Client: The target is cytochrome C from Hydrogenimonas: MKKIVLTMLIMTGLLCAESYTKADRIKDMHKMAGGMKLIQNGFLYRCPEHSCLIDGAERILGVVKTLETQEMKDFLPEDQKYAYKFGQKSARMIELYAKDLIDSAKSNNMDDALEDYNQILRQCASCHLRLRK

The starting design is a 93-residue minibinder: NEEARRRATIAVFSLMLLLRFLRKLYRAYREFGTDEDRIDSVAKLMRKAKRQMRKIIRESGFDLRELVRSFRRNFPSEDDDDDDDLFSDIDDD

Co-folded model of the target and the binder:
Amino acid sequence: MKKIVLTMLIMTGLLCAESYTKADRIKDMHKMAGGMKLIQNGFLYRCPEHSCLIDGAERILGVVKTLETQEMKDFLPEDQKYAYKFGQKSARMIELYAKDLIDSAKSNNMDDALEDYNQILRQCASCHLRLRK
Amino acid sequence: NEEARRRATIAVFSLMLLLRFLRKLYRAYREFGTDEDRIDSVAKLMRKAKRQMRKIIRESGFDLRELVRSFRRNFPSEDDDDDDDLFSDIDDD
Repeated sequence: MKKIVLTMLIMTGLLCAESYTKADRIKDMHKMAGGMKLIQNGFLYRCPEHSCLIDGAERILGVVKTLETQEMKDFLPEDQKYAYKFGQKSARMIELYAKDLIDSAKSNNMDDALEDYNQILRQCASCHLRLRK
Repeated sequence: NEEARRRATIAVFSLMLLLRFLRKLYRAYREFGTDEDRIDSVAKLMRKAKRQMRKIIRESGFDLRELVRSFRRNFPSEDDDDDDDLFSDIDDD
């Protein structure tokens, strides 16, 4: 009994962590959009002391690490094996720019923060145009 | 050349997204009474983005009307911004 219960817990844990579903992808894209909206609100003076720039970029960082390892084969065009690797690289670039945005906001370098936001936008457009079916 | 055209489209669409946001930022900064240096920085960035878009569009032979239509389809605006006015002067220079 104890050995069977432990085995079932291990197998259940493996199955729950096994795959990245379409629903997970949609939720993560909503989180990305929410993070971008927070960053915009930070620039628009809707938050105290750049807090929404930092919070928005941190939300993006929480999602983008997952995207760096996902293949999303069911989402990609069938003849675009290279495209999923490009998406993973774009996610890594978004990670780097989001970290830079946080540093720029903390240093009150708002021109640099705006350029970091622009670079994140460029990566968002790149993924959407290459990875959409 | 197909890859070059794709990269040019990505570049223009990212500049269009940036211009949407910069216009919103410019309006808010003027309304809020933010310092003049910040307003000027945003205006300069808008002019730079338009100049860069104009260059890419000319070099790639894009039809601006079709490009704006495609952009609105791929990146619908949730705000009431009028993209027609925002991009109207790209072809004029």

Where do they meet?

Consultant: The binder's first helix lies across a mostly helical site, running from target R130 and L129, past R122, L121 and N118, to a largely hydrophobic patch formed by F43, L44, Y45, L114 and Y117. The structures and outcomes discussed here are a model's predictions, plausible but unconfirmed by measurement.

Client: What does R6→L do, early in the first helix?

Consultant: It ranks lower than the start. Binder R6 sits near the like-charged target R130, so removing its charge might seem helpful, yet the variant cannot be placed confidently on the target. The contacts don't explain why.

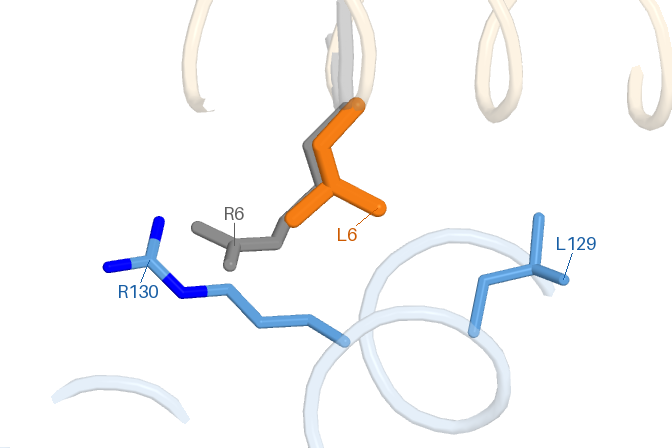
R6→L near target L129 and R130, with the old side chain gray, the new one orange and target residues blue. Only one of the repeated predictions is pictured each time, with dashes for its possible hydrogen bonds; the text follows the consensus of the predictions, so the two can differ.

Client: And L25→M, farther along that helix?

Consultant: The ranking is about level, so the start remains the working design. Leucine rests against target F43, while the longer methionine reaches target L44. Binder T9 gains contact with target L129, but binder F21 loses target L114 and binder T34 loses target Y45.

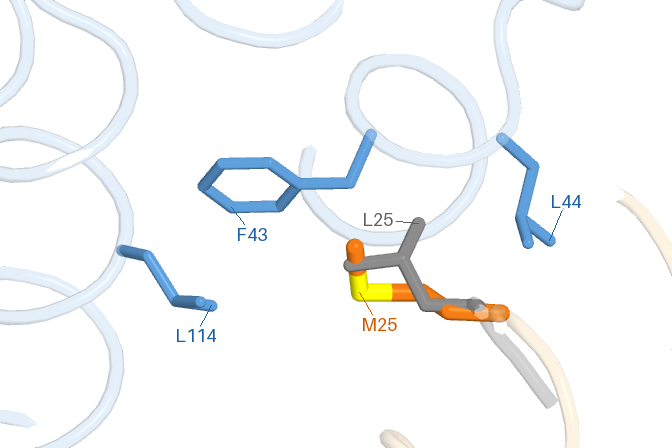
L25→M with target F43, L44 and L114.

Client: What about F75→Y, in a binder loop?

Consultant: That variant ranks lower. Phenylalanine lies against target A125, and with tyrosine no reliable arrangement emerges. The added hydroxyl may be poorly accommodated beside that small nonpolar residue.

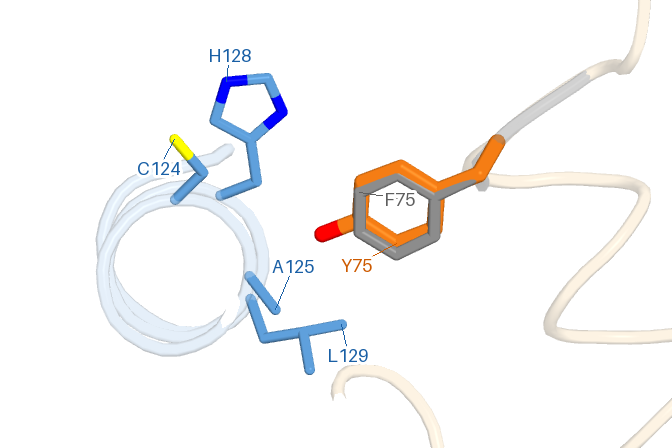
F75→Y overlaid on the earlier design's pose, beside target C124, A125, H128 and L129.

Client: How does L25→S fare?

Consultant: It ranks far lower, and its placement is uncertain. Small, polar serine probably cannot replace the hydrophobic cover that leucine gives target F43.

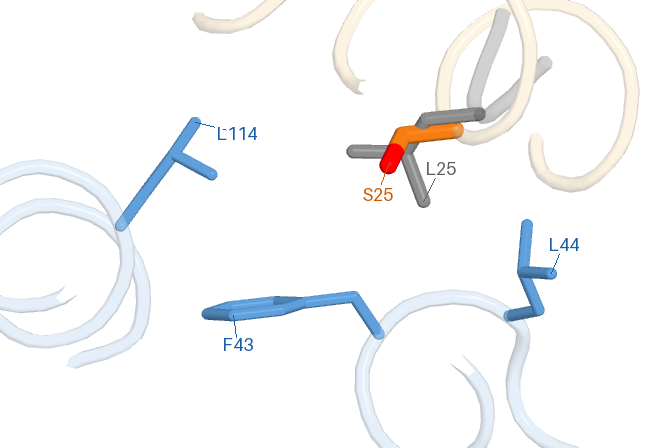
L25→S beside target F43, L44 and L114.

Client: And F32→S, at the end of the first helix?

Consultant: Its rank hardly moves. Serine gives up phenylalanine's contact with target Y45, while binder K24 and T34 lose target L44 and Y45 respectively. The ring at position 32 appears dispensable.

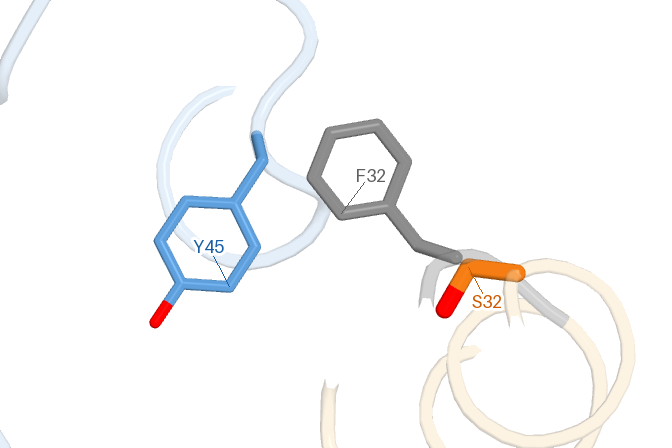
F32→S beside target Y45.

Client: What happens with L18→E/A28→D, both in the first helix?

Consultant: The pair ranks far lower. Binder L18 lies against target N118 and binder A28 grazes target L44, but the variant has no dependable fit. Burying carboxylates is costly and may be the cause, though neither substitution can be blamed individually.

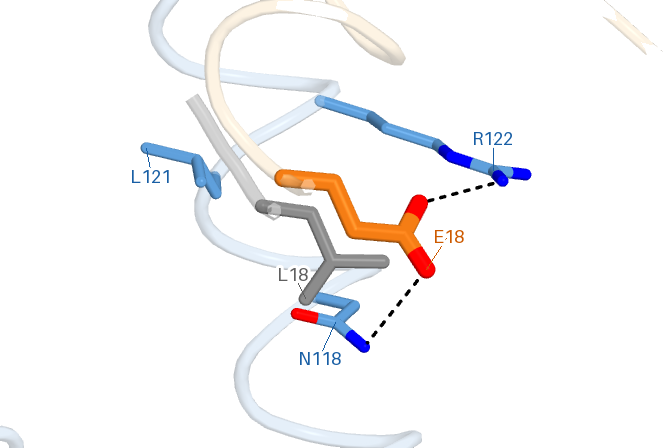
L18→E with target N118, L121 and R122.

Client: What about shortening a side chain on that helix with I10→V?

Consultant: It ranks about the same. Valine keeps isoleucine's contacts with target S126 and L129, so the extra carbon seems to matter little.

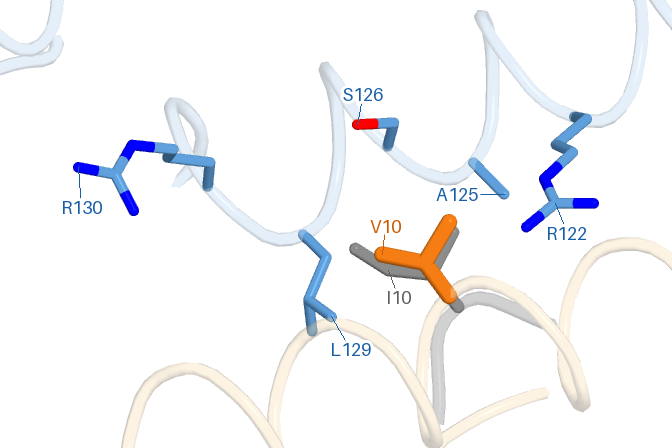
I10→V among target R122, A125, S126, L129 and R130.

Client: And next door, A11→D?

Consultant: There is no real change in rank. Alanine only brushes target R122, whereas aspartate forms a salt bridge with it; meanwhile binder T34 loses target Y45. A salt bridge competes with water, which may limit its value here.

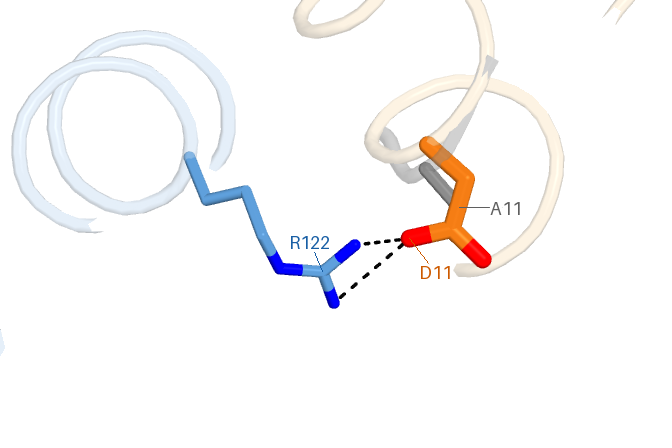
A11→D beside target R122.

Client: How does F32→L compare?

Consultant: It comes out about even with the start. Leucine only skims target L44, and binder positions 32 and 34 both lose their packing against target Y45, apparently at little cost.

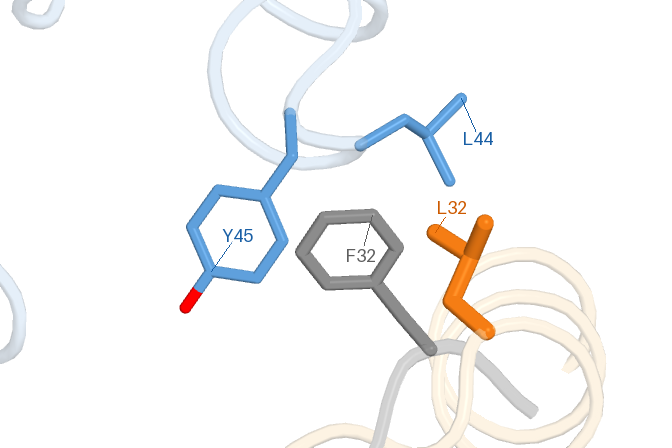
F32→L with target L44 and Y45.

Client: What about L25→F/R38→Y, which also alters the second helix?

Consultant: That ranks far lower, with no trustworthy placement. It replaces the leucine against target F43 and an arginine that touches target M110 and forms a salt bridge with target D111. Crowding by the rings or loss of the charge pair could be responsible; the effects can't be separated.

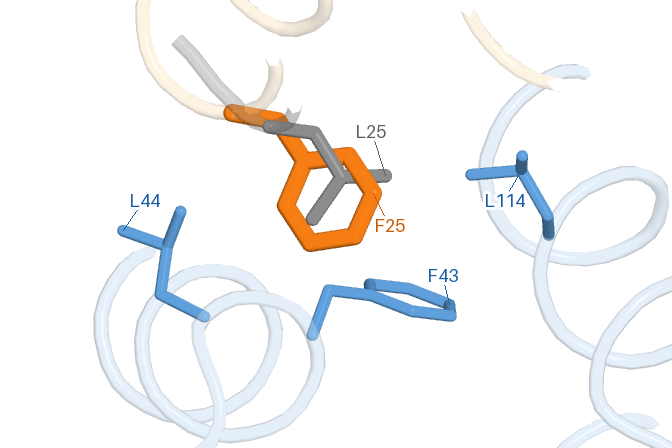
L25→F beside target F43, L44 and L114.

Client: And F32→K/T34→F, where the first helix runs into a loop?

Consultant: This variant ranks higher and becomes the working design. Both positions contact target Y45 before and after. Phenylalanine offers that ring a broader nonpolar face than threonine, while lysine can lay its carbon chain alongside and leave its charge in water. That may explain the gain, but the credit belongs to the pair.

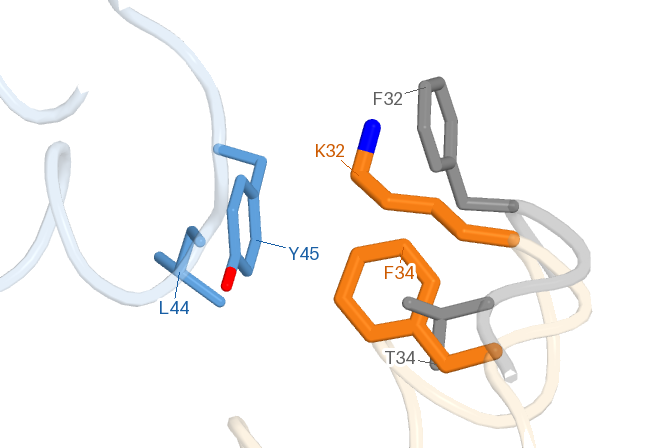
F32→K/T34→F with target L44 and Y45.

Client: What does L25→M do on this background?

Consultant: Now it ranks far higher, and it is carried forward. Leucine here touches target F43 and L114, while methionine touches target L44 and L114. Binder F21 also trades target L114 for L44. Flexible methionine may settle better once positions 32 and 34 have changed, though the contacts don't account for so large a gain. A substitution that is neutral on one background can matter on another.

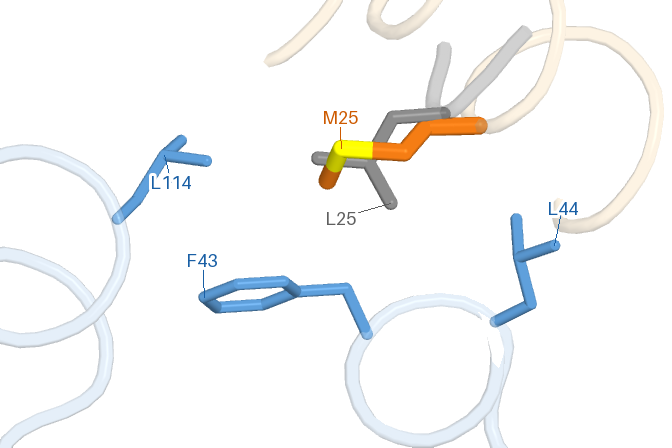
L25→M among target F43, L44 and L114.

Client: And Y29→W, one helical turn along?

Consultant: It ranks far lower than the working design. Like tyrosine, tryptophan hydrogen-bonds to the backbone of target F43 and lies against target Y45, so the contacts leave the drop unexplained. The larger ring may fit less comfortably.

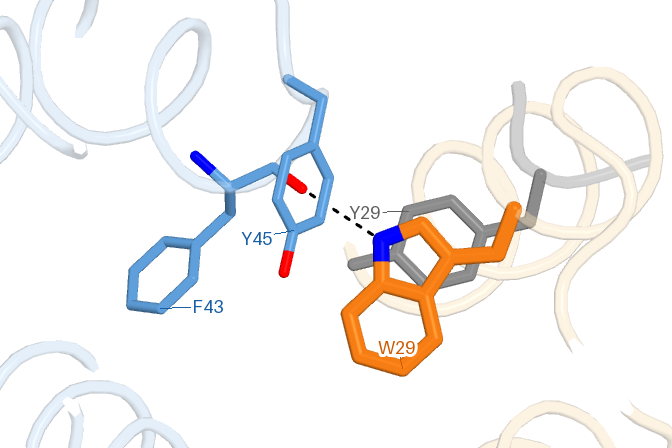
Y29→W beside target F43 and Y45.

Client: What about F21→Y, in the body of that helix?

Consultant: The ranking is far lower. Phenylalanine nestles among target Q40, F43, L44 and Y117, whereas the tyrosine variant finds no convincing position. This mostly nonpolar pocket may lack either room or a hydrogen-bond partner for the hydroxyl.

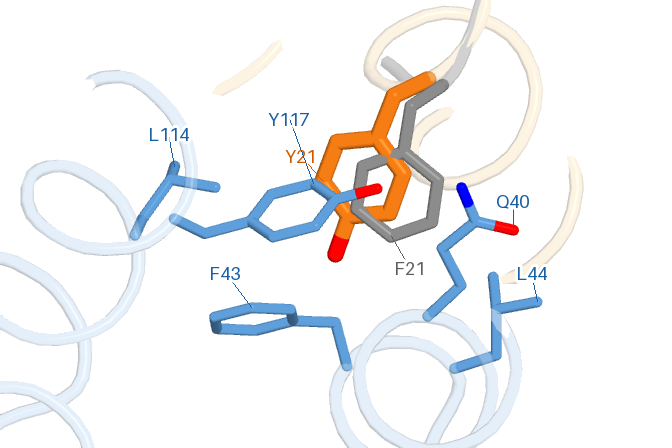
F21→Y among target Q40, F43, L44, L114 and Y117.

Client: How about T9→S, toward the helix's beginning?

Consultant: The rank is essentially unchanged, and threonine stays. Either residue makes only glancing contact with target L129. Binder L18 picks up target L121 without evident benefit.

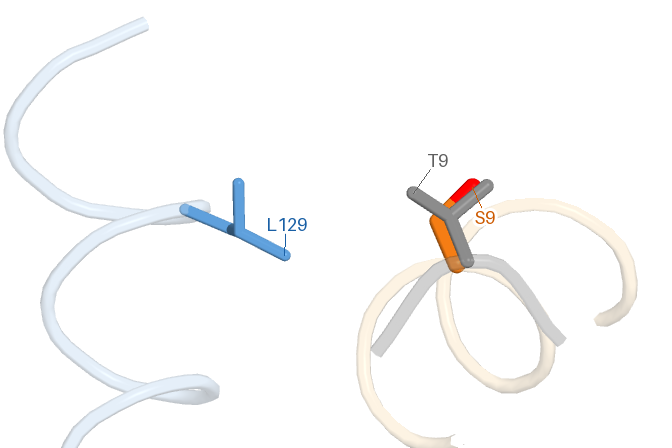
T9→S beside target L129.

Client: And L18→V?

Consultant: It ranks far lower. Valine still meets target N118 as leucine does, but binder M25 loses target L44. Valine is shorter, branches close to the backbone and suits helices less well, so it may disturb how the helix sits.

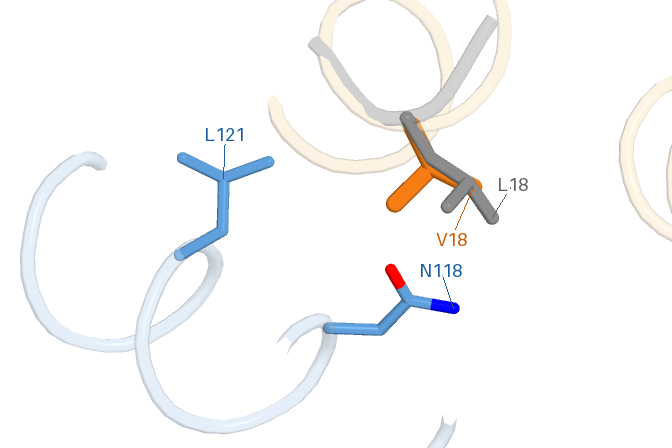
L18→V with target N118 and L121.

Client: What does F21→L give?

Consultant: It ranks higher and joins the working design. Leucine retains target Q40, F43 and Y117, though not L44. Binder T9 gains target L129, while binder I10 loses target R130. The pocket apparently needs no aromatic ring, and a smaller hydrophobic group may let the helix seat better.

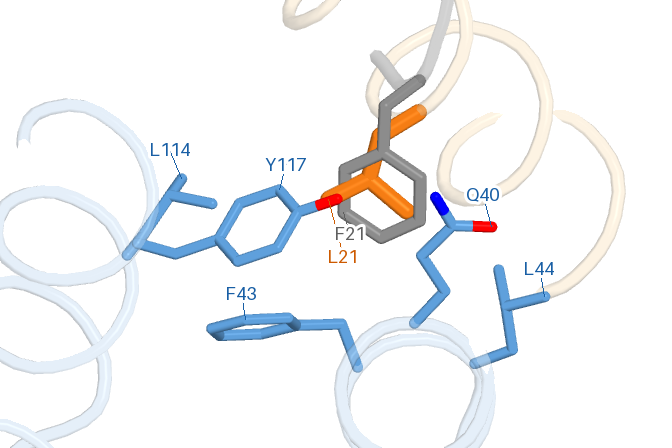
F21→L among target Q40, F43, L44, L114 and Y117.

Client: And E3→D/M25→A, shortening two side chains on the first helix?

Consultant: Together they rank lower, so neither is kept. Aspartate loses glutamate's salt bridge to target R130. Alanine just grazes target L44, where methionine spans target F43, L44 and L114. Lost reach at either position could explain the result.

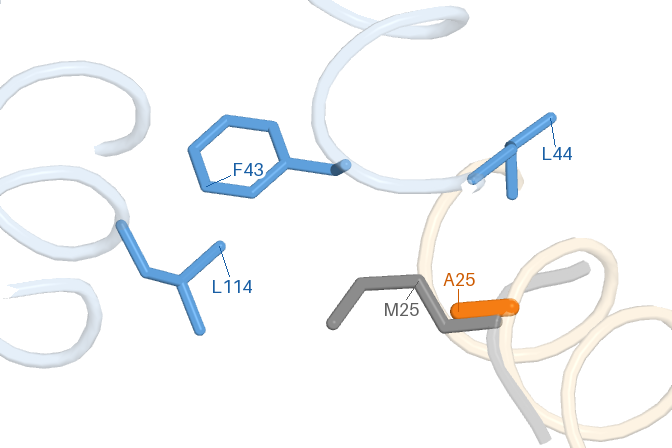
M25→A beside target F43, L44 and L114.

Client: Which design is best overall?

Consultant: The one carrying F21→L/L25→M/F32→K/T34→F. It ranks far higher than the start, and its interface is predicted with confidence. Its sequence is: NEEARRRATIAVFSLMLLLRLLRKMYRAYREKGFDEDRIDSVAKLMRKAKRQMRKIIRESGFDLRELVRSFRRNFPSEDDDDDDDLFSDIDDD

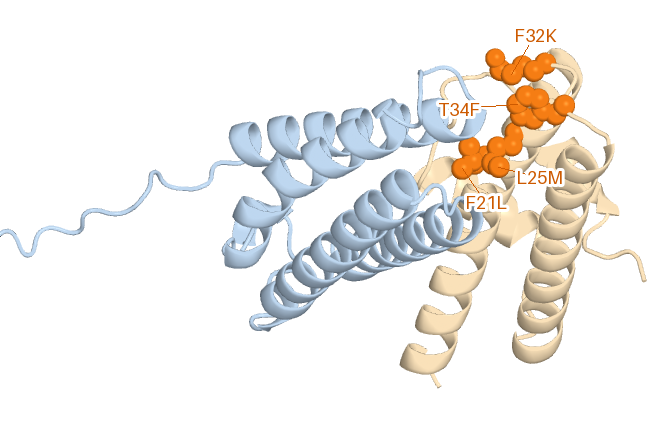
The final complex, with the target pale blue, the binder pale orange and side chains that differ from the start as orange spheres.

Client: So what does this target want from a binder?

Consultant: The predictions favor a helix with well-sized hydrophobic side chains facing the patch around target F43. That means leucine at binder position 21, against target Q40, F43 and Y117, and methionine at 25, across target F43, L44 and L114. Methionine's advantage appears with binder K32 and F34 in place. Both lie against target Y45, and in the final model K32 hydrogen-bonds to its backbone. Binder R38 also hydrogen-bonds to that tyrosine, while binder Y29 rests on it and bonds to the backbone of target F43.

Elsewhere, the favored binder keeps leucine at 18, isoleucine or valine at 10 by target S126 and L129, and phenylalanine at 75 against target A125 and H128. It also retains E3 and R6 near target R130.

The single substitutions to avoid are tyrosine at binder position 21 or 75, serine at 25, tryptophan at 29, valine at 18 and leucine at 6. Acids at 18 and 28, aromatic rings at 25 and 38, and shorter side chains at 3 and 25 are disfavored as pairs. An added salt bridge to target R122 makes little difference; the predicted gains come from the fit around target F43, L44 and Y45.